An antibody Fv against the STAS domain of Rv1364c

The target is the STAS domain of Rv1364c, a multidomain regulatory protein of Mycobacterium tuberculosis. The site spans strands, loops and helices, and mixes small hydrophobic side chains with acidic ones.

Target sequence: IDSEFVSLVESGRIVVRGDVDSTTAATLDRQIAVESRSGIAPVTIDLSAVTHLGSAGVGALAAACDRARKQGTECVLVAPPGSPAHHVLSLVQLPVVGADTEDIFAQE

Starting Fv: VH: QVQLVQSGAEVKKPGASVKVSCKAFGYTFTKYRMHWVRQAPGQGLEWVGWIGRSGSKTNYAQKFQGRVTMTRDTSISTAYMELSRLRSDDTAVYYCARERGPTHAFDIWGQGTMVTVSS VL: DIQMTQSPSSVSASVGDRVTIACRASESIGFYLNWYQQRPGKAPQLLIYAAQILKSGVPSRFSGSGSGTDFTLTINSLQPEDFATYYCQQSLSSTRTFGGGTKLEIK

Predicted structure:
Amino acid sequence: IDSEFVSLVESGRIVVRGDVDSTTAATLDRQIAVESRSGIAPVTIDLSAVTHLGSAGVGALAAACDRARKQGTECVLVAPPGSPAHHVLSLVQLPVVGADTEDIFAQE
Amino acid sequence: QVQLVQSGAEVKKPGASVKVSCKAFGYTFTKYRMHWVRQAPGQGLEWVGWIGRSGSKTNYAQKFQGRVTMTRDTSISTAYMELSRLRSDDTAVYYCARERGPTHAFDIWGQGTMVTVSS
Amino acid sequence: DIQMTQSPSSVSASVGDRVTIACRASESIGFYLNWYQQRPGKAPQLLIYAAQILKSGVPSRFSGSGSGTDFTLTINSLQPEDFATYYCQQSLSSTRTFGGGTKLEIK
Repeated sequence: IDSEFVSLVESGRIVVRGDVDSTTAATLDRQIAVESRSGIAPVTIDLSAVTHLGSAGVGALAAACDRARKQGTECVLVAPPGSPAHHVLSLVQLPVVGADTEDIFAQE
Repeated sequence: QVQLVQSGAEVKKPGASVKVSCKAFGYTFTKYRMHWVRQAPGQGLEWVGWIGRSGSKTNYAQKFQGRVTMTRDTSISTAYMELSRLRSDDTAVYYCARERGPTHAFDIWGQGTMVTVSS
Repeated sequence: DIQMTQSPSSVSASVGDRVTIACRASESIGFYLNWYQQRPGKAPQLLIYAAQILKSGVPSRFSGSGSGTDFTLTINSLQPEDFATYYCQQSLSSTRTFGGGTKLEIK
């Protein structure tokens, strides 16, 4: 697993780092397909460390969400508000959720 | 099977307290926040509050501040909601619901506990 | 608190009809909008989350749309089991709020 671009944090959760563009979108698509078993297993895609999200990357993410919907499973895109991925996904109206501020405990 | 199983129906007099339990099965209890939601007969859903994953944090709807206490016992995978100084308009079905992050949706609900407050 | 307004409060429809239910937030909630179905005498069940994502096992005749303040739930080709009350809920704020509900009744 290439930990610089895509890493598996736990079953069903993928972390994406760096630029998602025409040179990396195919790798992203393959990793999502493997982890989600082409849409039969649910997947969460964490884009918080993405520095650039181009149209090829949006296409790969949209295709993953569409595969999940058609298979009756779930694909969740996560990016903090103010991040590059969040901005792009919001503009194209592809559902994205941010960090959960209610998970933050002052002292644990 | 992932499920939440709640304690049985309660009949209380005004001024008393009630404590409803919600036992979790089939998932790692400490990975999820727990919410409580109530529904008066013929009415809509009303959020009561939540308790955090460790149990150290709670957040209650303003109308219940000072009257509700939420706790959880991780050794038996059980959450509790206690409502004190009951009055007749507290008569409702009380539900526990698991919050799934990061979307914050309530993906698993208990079967509900009817609490009737009558003089 | 973020207020959620549902319309209509009730609707009568026949099996096979298409129904649209609206939900409006008093301020922008992004995609943090969930839909629940509640059949008579039963607990609510999650139907749609993040405005548009169907929970696993939910039939494809259900769809959600919208972001920000205006959201819709659409049911295509109503089935007998779809006659229930539907609630929207915002989950952006720590204090959750529900819409008033929409009761879908058989005509």

All structures and effects described here are a model's predictions, plausible but untested by experiment. Numbering is sequential along each chain. Antibody residues are marked heavy-chain or light-chain, and the starting Fv serves as the current lead until bettered.

The first trial puts arginine in place of light-chain Tyr49 and asparagine in place of light-chain Lys55. The tyrosine hydrogen-bonds to target Glu74 and rests against it and Val76; the lysine grazes Glu74. Predicted binding is about unchanged. The arginine forms a salt bridge with Glu74, but heavy-chain Arg100 loses its own and light-chain Ser56 loses a hydrogen bond, suggesting that the carboxylate merely exchanges partners.

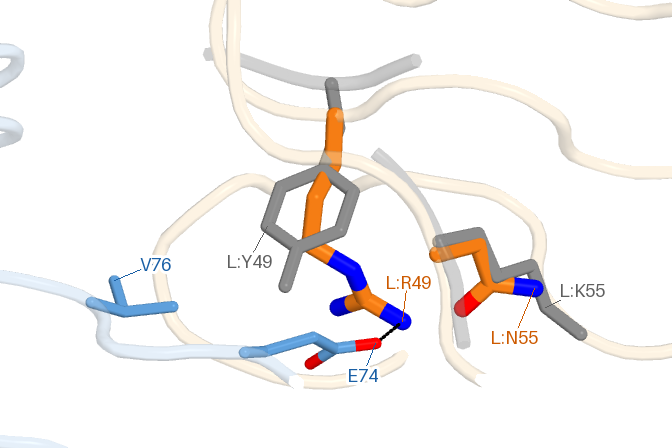
Arginine and asparagine in place of light-chain Tyr49 and Lys55, with old side chains gray, new ones orange, and target Glu74 and Val76 blue. Throughout, dashed lines are the polar contacts of just the one model drawn; the discussion ignores those that don't recur across predictions.

Next come asparagine in place of heavy-chain His104, and valine, tyrosine and arginine in place of light-chain Ala50, Ser56 and Ser93. The histidine brushes target Asp100, and the alanine target Pro95 and Val97. Of the serines, only light-chain Ser56 has a steady contact, hydrogen-bonding to target Glu74. The predicted effect is negative. Valine presses against Pro95 and Val97, the Fv shifts, and the serine's bonds vanish. Either crowding or the lost bonds could be responsible.

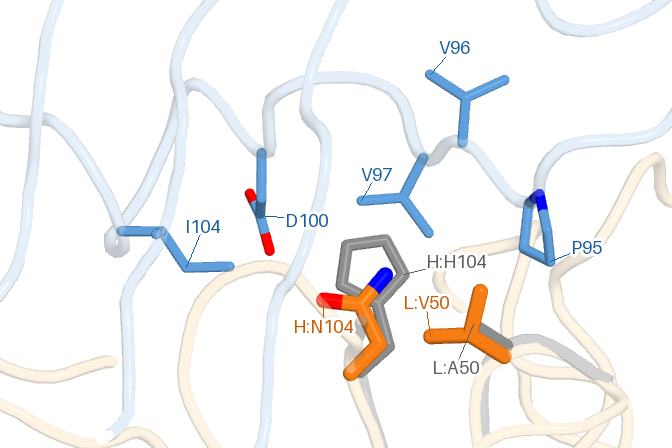
Valine at light-chain 50 and asparagine at heavy-chain 104, with target Pro95, Val97 and Asp100.

The third trial combines arginine and serine in place of heavy-chain Glu99 and His104 with lysine and asparagine in place of light-chain Ser94 and Arg96. The glutamate lies near the like charge of target Glu102, the histidine skims target Asp100, and the light-chain pair lacks steady contacts. The prediction hardly moves. Arginine pairs with target Asp103 and lysine reaches target Glu102 and Phe105, but lost heavy-chain packing against target Val97 may cancel these gains.

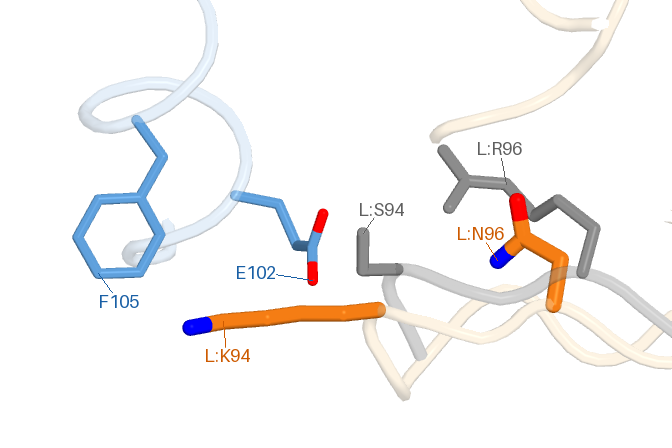
Lysine and asparagine at light-chain 94 and 96, with target Glu102 and Phe105.

Alanine and tyrosine then go in place of heavy-chain Glu99 and His104, near target Glu102 and Asp100. With them come isoleucine in place of light-chain Gln52, which lies against target Pro95, and threonine in place of the unengaged light-chain Ser94. This variant is predicted to bind far more weakly. No reliable bound arrangement emerges, so contacts cannot identify the cause.

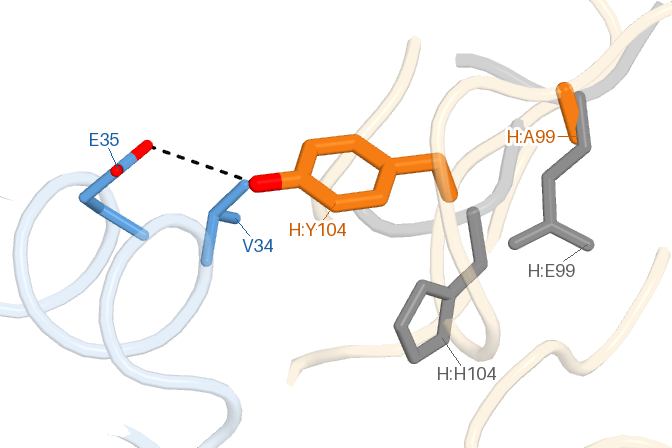
Tyrosine and alanine at heavy-chain 104 and 99, with target Val34 and Glu35 and the earlier binder overlaid.

The fifth trial has histidine in place of heavy-chain Trp50, which lacks a steady contact, valine in place of both light-chain Tyr32 and Ala50, and glycine in place of light-chain Ser56. On the target, the tyrosine covers Val97 and bonds to the Gly98 backbone, the alanine borders Pro95 and Val97, and the serine holds Glu74. The set is predicted to impair binding severely. The Fv cannot be placed with confidence, perhaps because valine and glycine offer no side-chain hydrogen bonds.

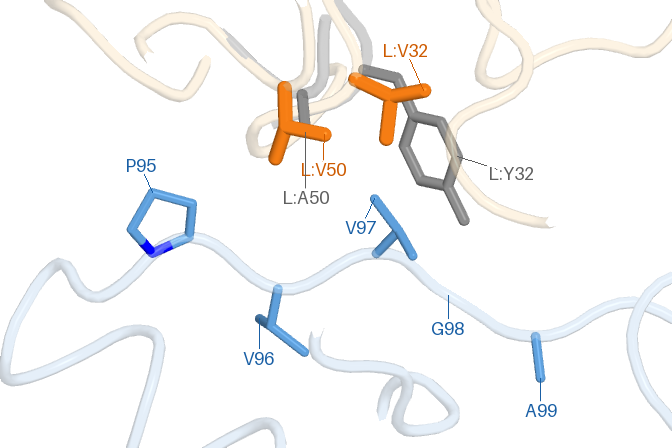
Valines at light-chain 32 and 50, with target Pro95 through Ala99.

Asparagine in place of heavy-chain His104, the CDR-H3 residue that brushes target Asp100, is now tried alone. The predicted effect is neutral. Asparagine touches Asp100 just as lightly, which suggests that the second trial's loss involves its other edits.

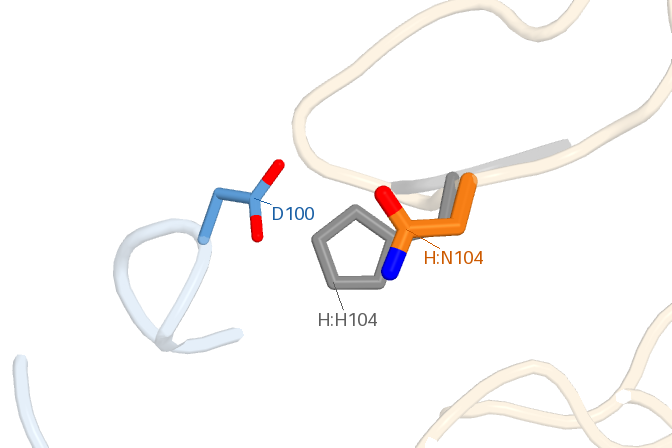
Asparagine at heavy-chain 104, with target Asp100.

The seventh trial puts lysine in place of heavy-chain Arg33, which just reaches target Glu102, and histidine in place of light-chain Ser56, a hydrogen-bond partner of target Glu74. The predicted effect is strongly negative, with no dependable structure to inspect. Every replacement of this serine so far accompanies a loss, hinting that a small hydroxyl suits the spot, though none is tested alone.

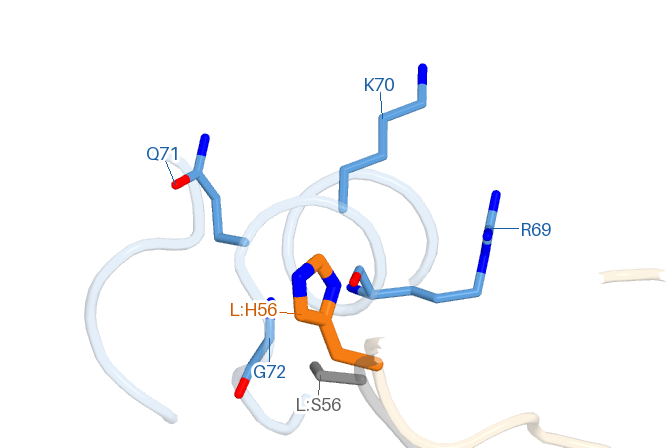
Histidine at light-chain 56, with target Arg69 through Gly72 and the earlier binder overlaid.

In the eighth trial, glutamate stands in place of light-chain Tyr32, the CDR-L1 residue that covers target Val97 and bonds to the Gly98 backbone. The edit is predicted to improve binding and enters the current lead. Glutamate keeps both interactions, and its carboxylate may accept a backbone hydrogen bond better than a hydroxyl does. Heavy-chain His104 also bonds to Gly98 and heavy-chain Lys31 pairs with target Glu10, although CDR-H3 loses its packing against Val97.

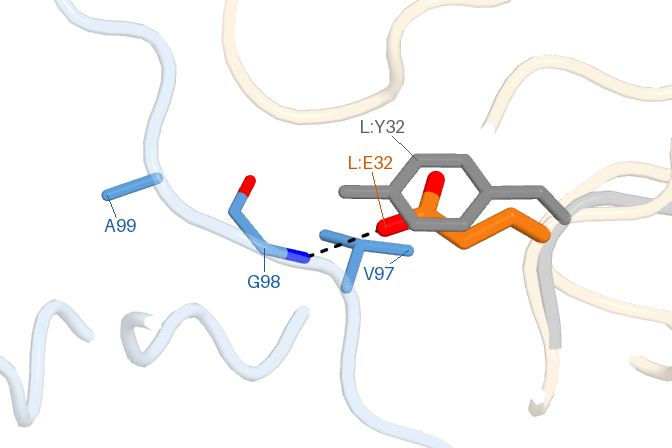
Glutamate at light-chain 32, with target Val97, Gly98 and Ala99.

On this background, asparagine goes in place of both heavy-chain His104 and light-chain Gln52, which contact target Gly98 and Pro95 respectively. Proline and tyrosine go in place of light-chain Thr95 and Arg96, neither steadily engaged. The result is predicted to bind much more weakly. Losing the histidine's backbone bond may contribute, but the complex is too uncertain to tell.

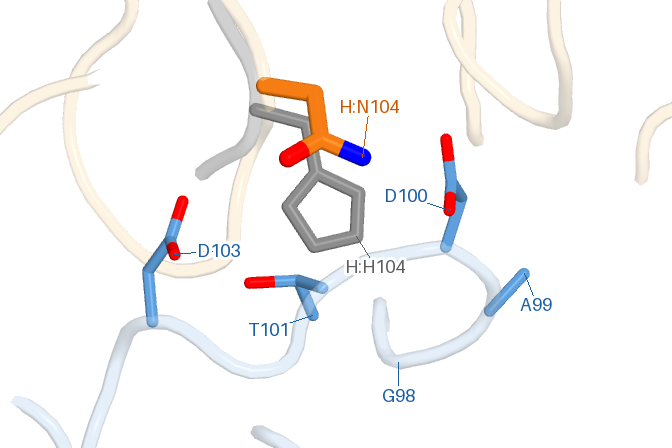
Asparagine at heavy-chain 104, with target Gly98, Asp100 and Asp103.

The tenth trial pairs arginine in place of light-chain Gln52, beside target Pro95, with tyrosine in place of the unengaged light-chain Arg96. Predicted binding stays about level. The new arginine retains the proline contact and hydrogen-bonds to the backbone and side chain of target Gln93, while tyrosine finds no partner. Loss of the salt bridge to target Glu10 may offset the gain.

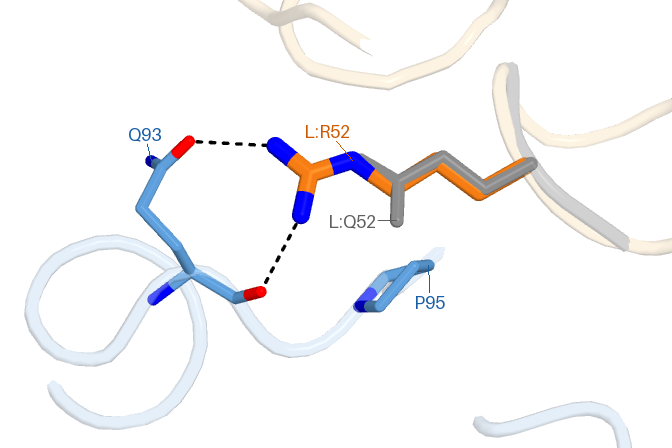
Arginine at light-chain 52, with target Gln93 and Pro95.

Next are asparagine in place of heavy-chain Pro102, here touching target Thr44, and isoleucine in place of light-chain Glu32, which holds target Val97 and Gly98. Together they are predicted to impair binding greatly. Asparagine reaches target Val78 and the Asp100 backbone. Isoleucine still meets Val97, but the bonds to Gly98 from both chains disappear, suggesting that hydrophobic contact is a poor substitute for recognizing this backbone.

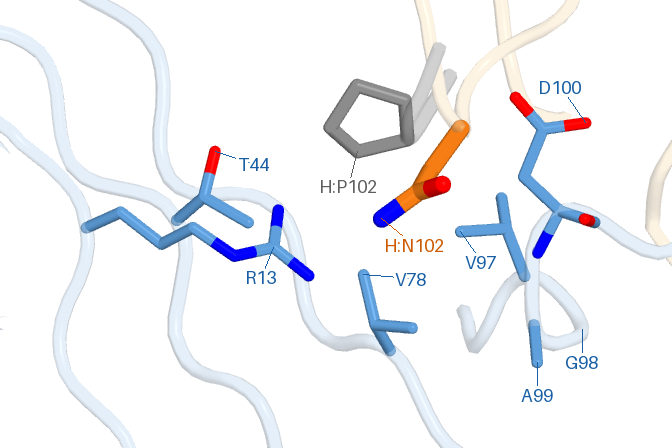
Asparagine at heavy-chain 102, with target Thr44, Val78 and Asp100.

The twelfth trial isolates proline in place of light-chain Thr95, a CDR-L3 residue without steady target contact. Little change is predicted. Proline likewise stays clear of the target, so it seems unlikely to explain the ninth trial by itself.

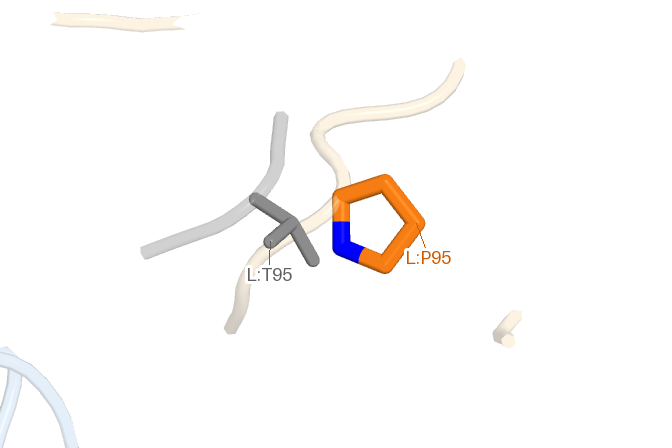
Proline at light-chain 95, with no target residue near enough to draw.

Isoleucine and phenylalanine then go in place of light-chain Phe31 and Ile53. The original ring lies across target Gln93, Leu94 and Pro95, while the original isoleucine grazes target Cys75. The predicted effect is sharply negative, and no trustworthy binding mode remains. A branched side chain may cover this loop less well than a flat ring, though the added bulk at light-chain 53 could also matter.

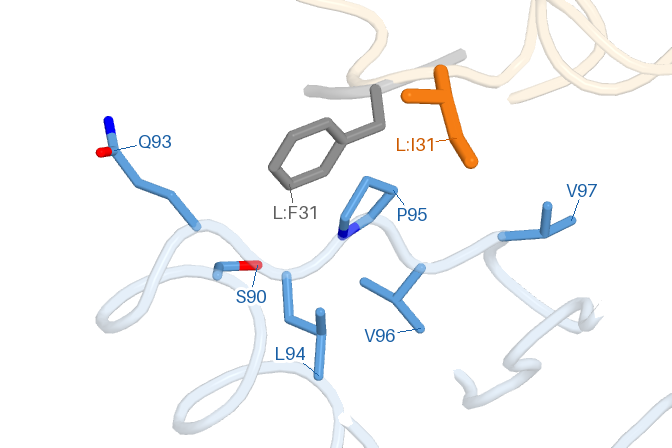
Isoleucine at light-chain 31, with target Gln93, Leu94 and Pro95.

The fourteenth trial puts lysine in place of heavy-chain His104, bonded to the target Gly98 backbone, and arginine in place of light-chain Leu54, which skims target Thr73 and Glu74. The variant is predicted to bind more tightly and becomes the current lead. Lysine keeps the backbone bond and arginine makes only glancing contacts. The contacts explain little, but added positive charge plausibly suits this acidic surface.

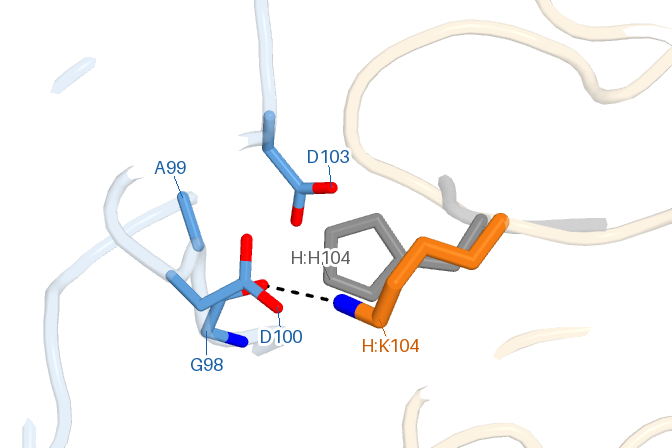
Lysine at heavy-chain 104, with target Gly98, Asp100 and Asp103.

The following trial has asparagine, glycine and serine in place of heavy-chain Ser54, Pro102 and Ala105, and methionine in place of light-chain Gln52. Only the proline and glutamine have steady contacts, with target Val78 and Pro95 respectively. Binding is predicted to be much the same. Methionine preserves its contact and the new serine makes none. Glycine loosens the hold on Val78, perhaps balanced by asparagine settling against target Ile104 and Phe105.

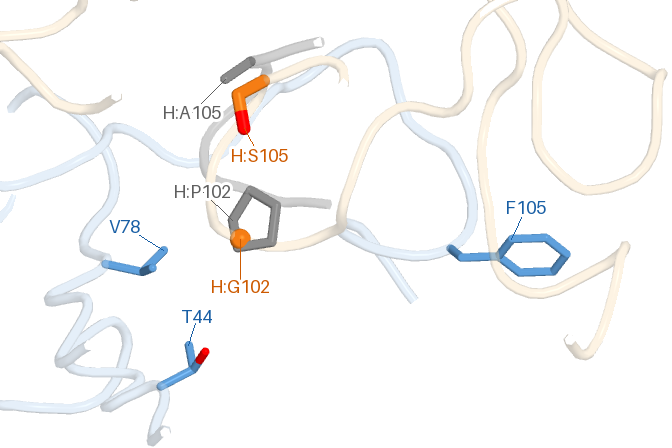
Glycine and serine at heavy-chain 102 and 105, with target Thr44, Val78 and Phe105.

The sixteenth trial uses isoleucine in place of heavy-chain Glu99, now near target Asp103, and asparagine in place of heavy-chain Lys104, bonded to target Gly98. The pair is predicted to impair binding slightly. The new residues lie against target Asp103 and Ile104. Relief of charge repulsion is perhaps outweighed by CDR-H3 losing its hold on target Gly98, Glu74, Val76 and Val78.

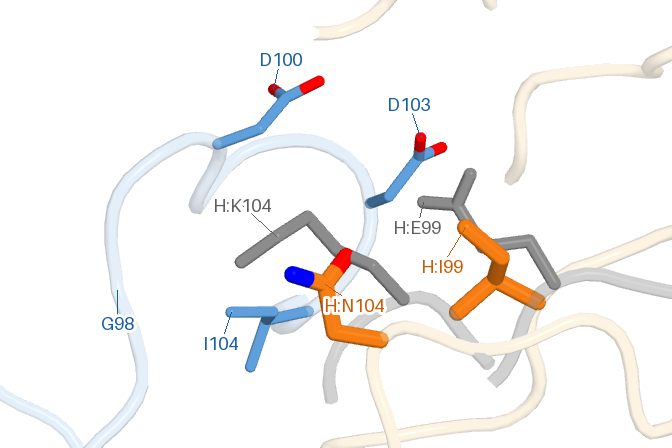
Isoleucine and asparagine at heavy-chain 99 and 104, with target Gly98, Asp103 and Ile104.

Threonine, isoleucine and tyrosine next go in place of heavy-chain Lys31, Pro102 and Lys104, which contact target Gln107, Val78 and Gly98. Phenylalanine goes in place of light-chain Tyr49, hydrogen-bonded to target Glu74. This Fv is predicted to bind more weakly. It shifts, with isoleucine against target Thr44 and Val78 and the new tyrosine against target Ile104. That packing apparently fails to repay the hydrogen bonds lost at target Gly98, Glu74 and Gln93.

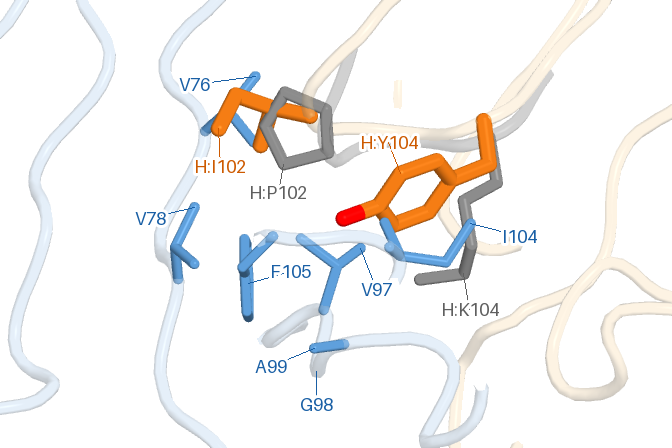
Isoleucine and tyrosine at heavy-chain 102 and 104, with target Val78, Gly98 and Ile104.

The eighteenth trial puts tryptophan in place of light-chain Ala50, which lightly touches target Pro95 and Val97. The predicted effect is strongly negative. No convincing complex results, and the likeliest reading is that an indole has no room here. Both earlier variants with valine at this position also fare worse, consistent with a tight space.

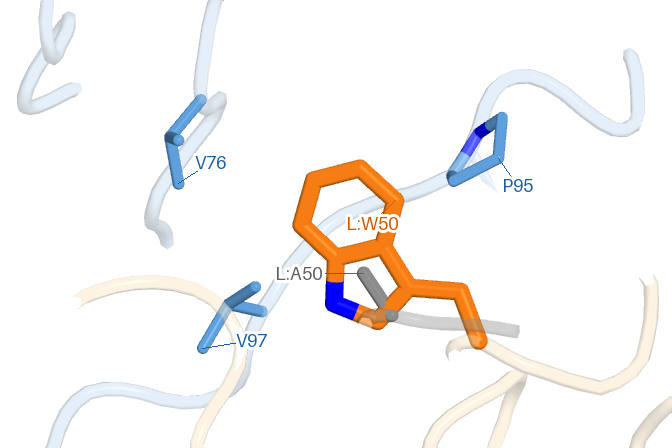
Tryptophan at light-chain 50, with target Val76, Pro95 and Val97.

Another trial sets glutamine and asparagine in place of heavy-chain Glu99 and Lys104, and arginine in place of both light-chain Gln52 and Lys55. On the target, the old residues respectively face Asp103, bond to Gly98, rest on Pro95 and graze Glu74. The combination is predicted to improve binding slightly and becomes the current lead. Glutamine removes a like-charge encounter, asparagine meets target Asp100, and light-chain Arg52 bonds to target Gln93, while light-chain Arg55 stays peripheral. Light-chain Glu32 adds a bond to the target Ala99 backbone, and light-chain Arg96 pairs with Asp100. Better charge matching probably helps, but no single edit can be credited.

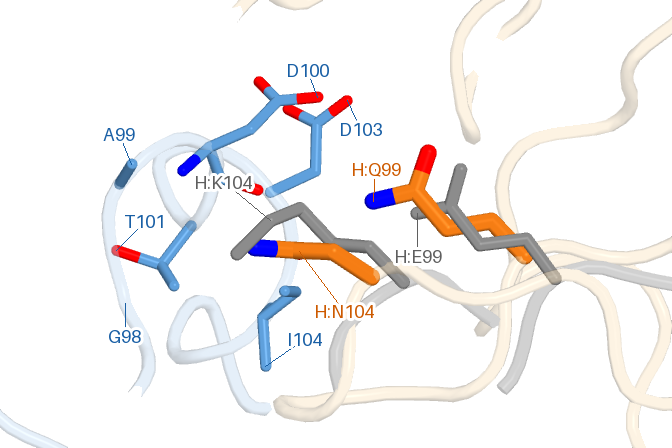
Glutamine and asparagine at heavy-chain 99 and 104, with target Asp100, Asp103 and Ile104.

This design is the best overall and is predicted to bind far more tightly than the starting Fv. It carries forward heavy-chain Gln99 and Asn104 and light-chain Glu32, Arg52, Arg54 and Arg55.

Final Fv: VH: QVQLVQSGAEVKKPGASVKVSCKAFGYTFTKYRMHWVRQAPGQGLEWVGWIGRSGSKTNYAQKFQGRVTMTRDTSISTAYMELSRLRSDDTAVYYCARQRGPTNAFDIWGQGTMVTVSS VL: DIQMTQSPSSVSASVGDRVTIACRASESIGFELNWYQQRPGKAPQLLIYAARIRRSGVPSRFSGSGSGTDFTLTINSLQPEDFATYYCQQSLSSTRTFGGGTKLEIK

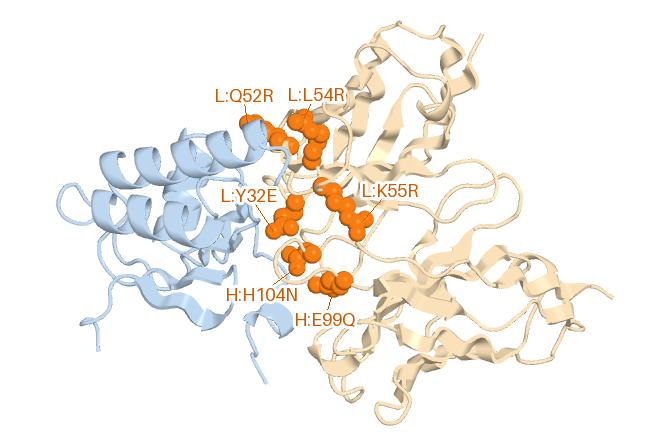
The whole final complex, with the target pale blue, the binder pale orange, and side chains that differ from the start as orange spheres.

The predictions favor a binder that recognizes the target's Gln93 to Ala99 loop through both packing and backbone hydrogen bonds. The clearest preferences, each resting on a single edit, are glutamate over tyrosine at light-chain 32 and a small residue at light-chain 50. Combined edits also point, less firmly, to an aromatic ring at light-chain 31. Arginine at light-chain 52 adds bonds to this loop but has no demonstrated benefit of its own.

Around the loop, the predictions favor basic and polar partners for the target's acids. Target Glu74 is held by heavy-chain Arg100 and light-chain Tyr49 and Ser56. Heavy-chain Arg33 pairs with target Asp100 and Asp103, light-chain Arg96 with Asp100, and heavy-chain Lys31 with target Glu10, while the compact heavy-chain Pro102 and Thr103 cover target Val78 and Val76. The main thing to avoid is bulk at light-chain 50. On the weaker evidence of combined edits, the predictions also disfavor aliphatic residues at light-chain 32, tyrosine at heavy-chain 104, and loss of light-chain Ser56.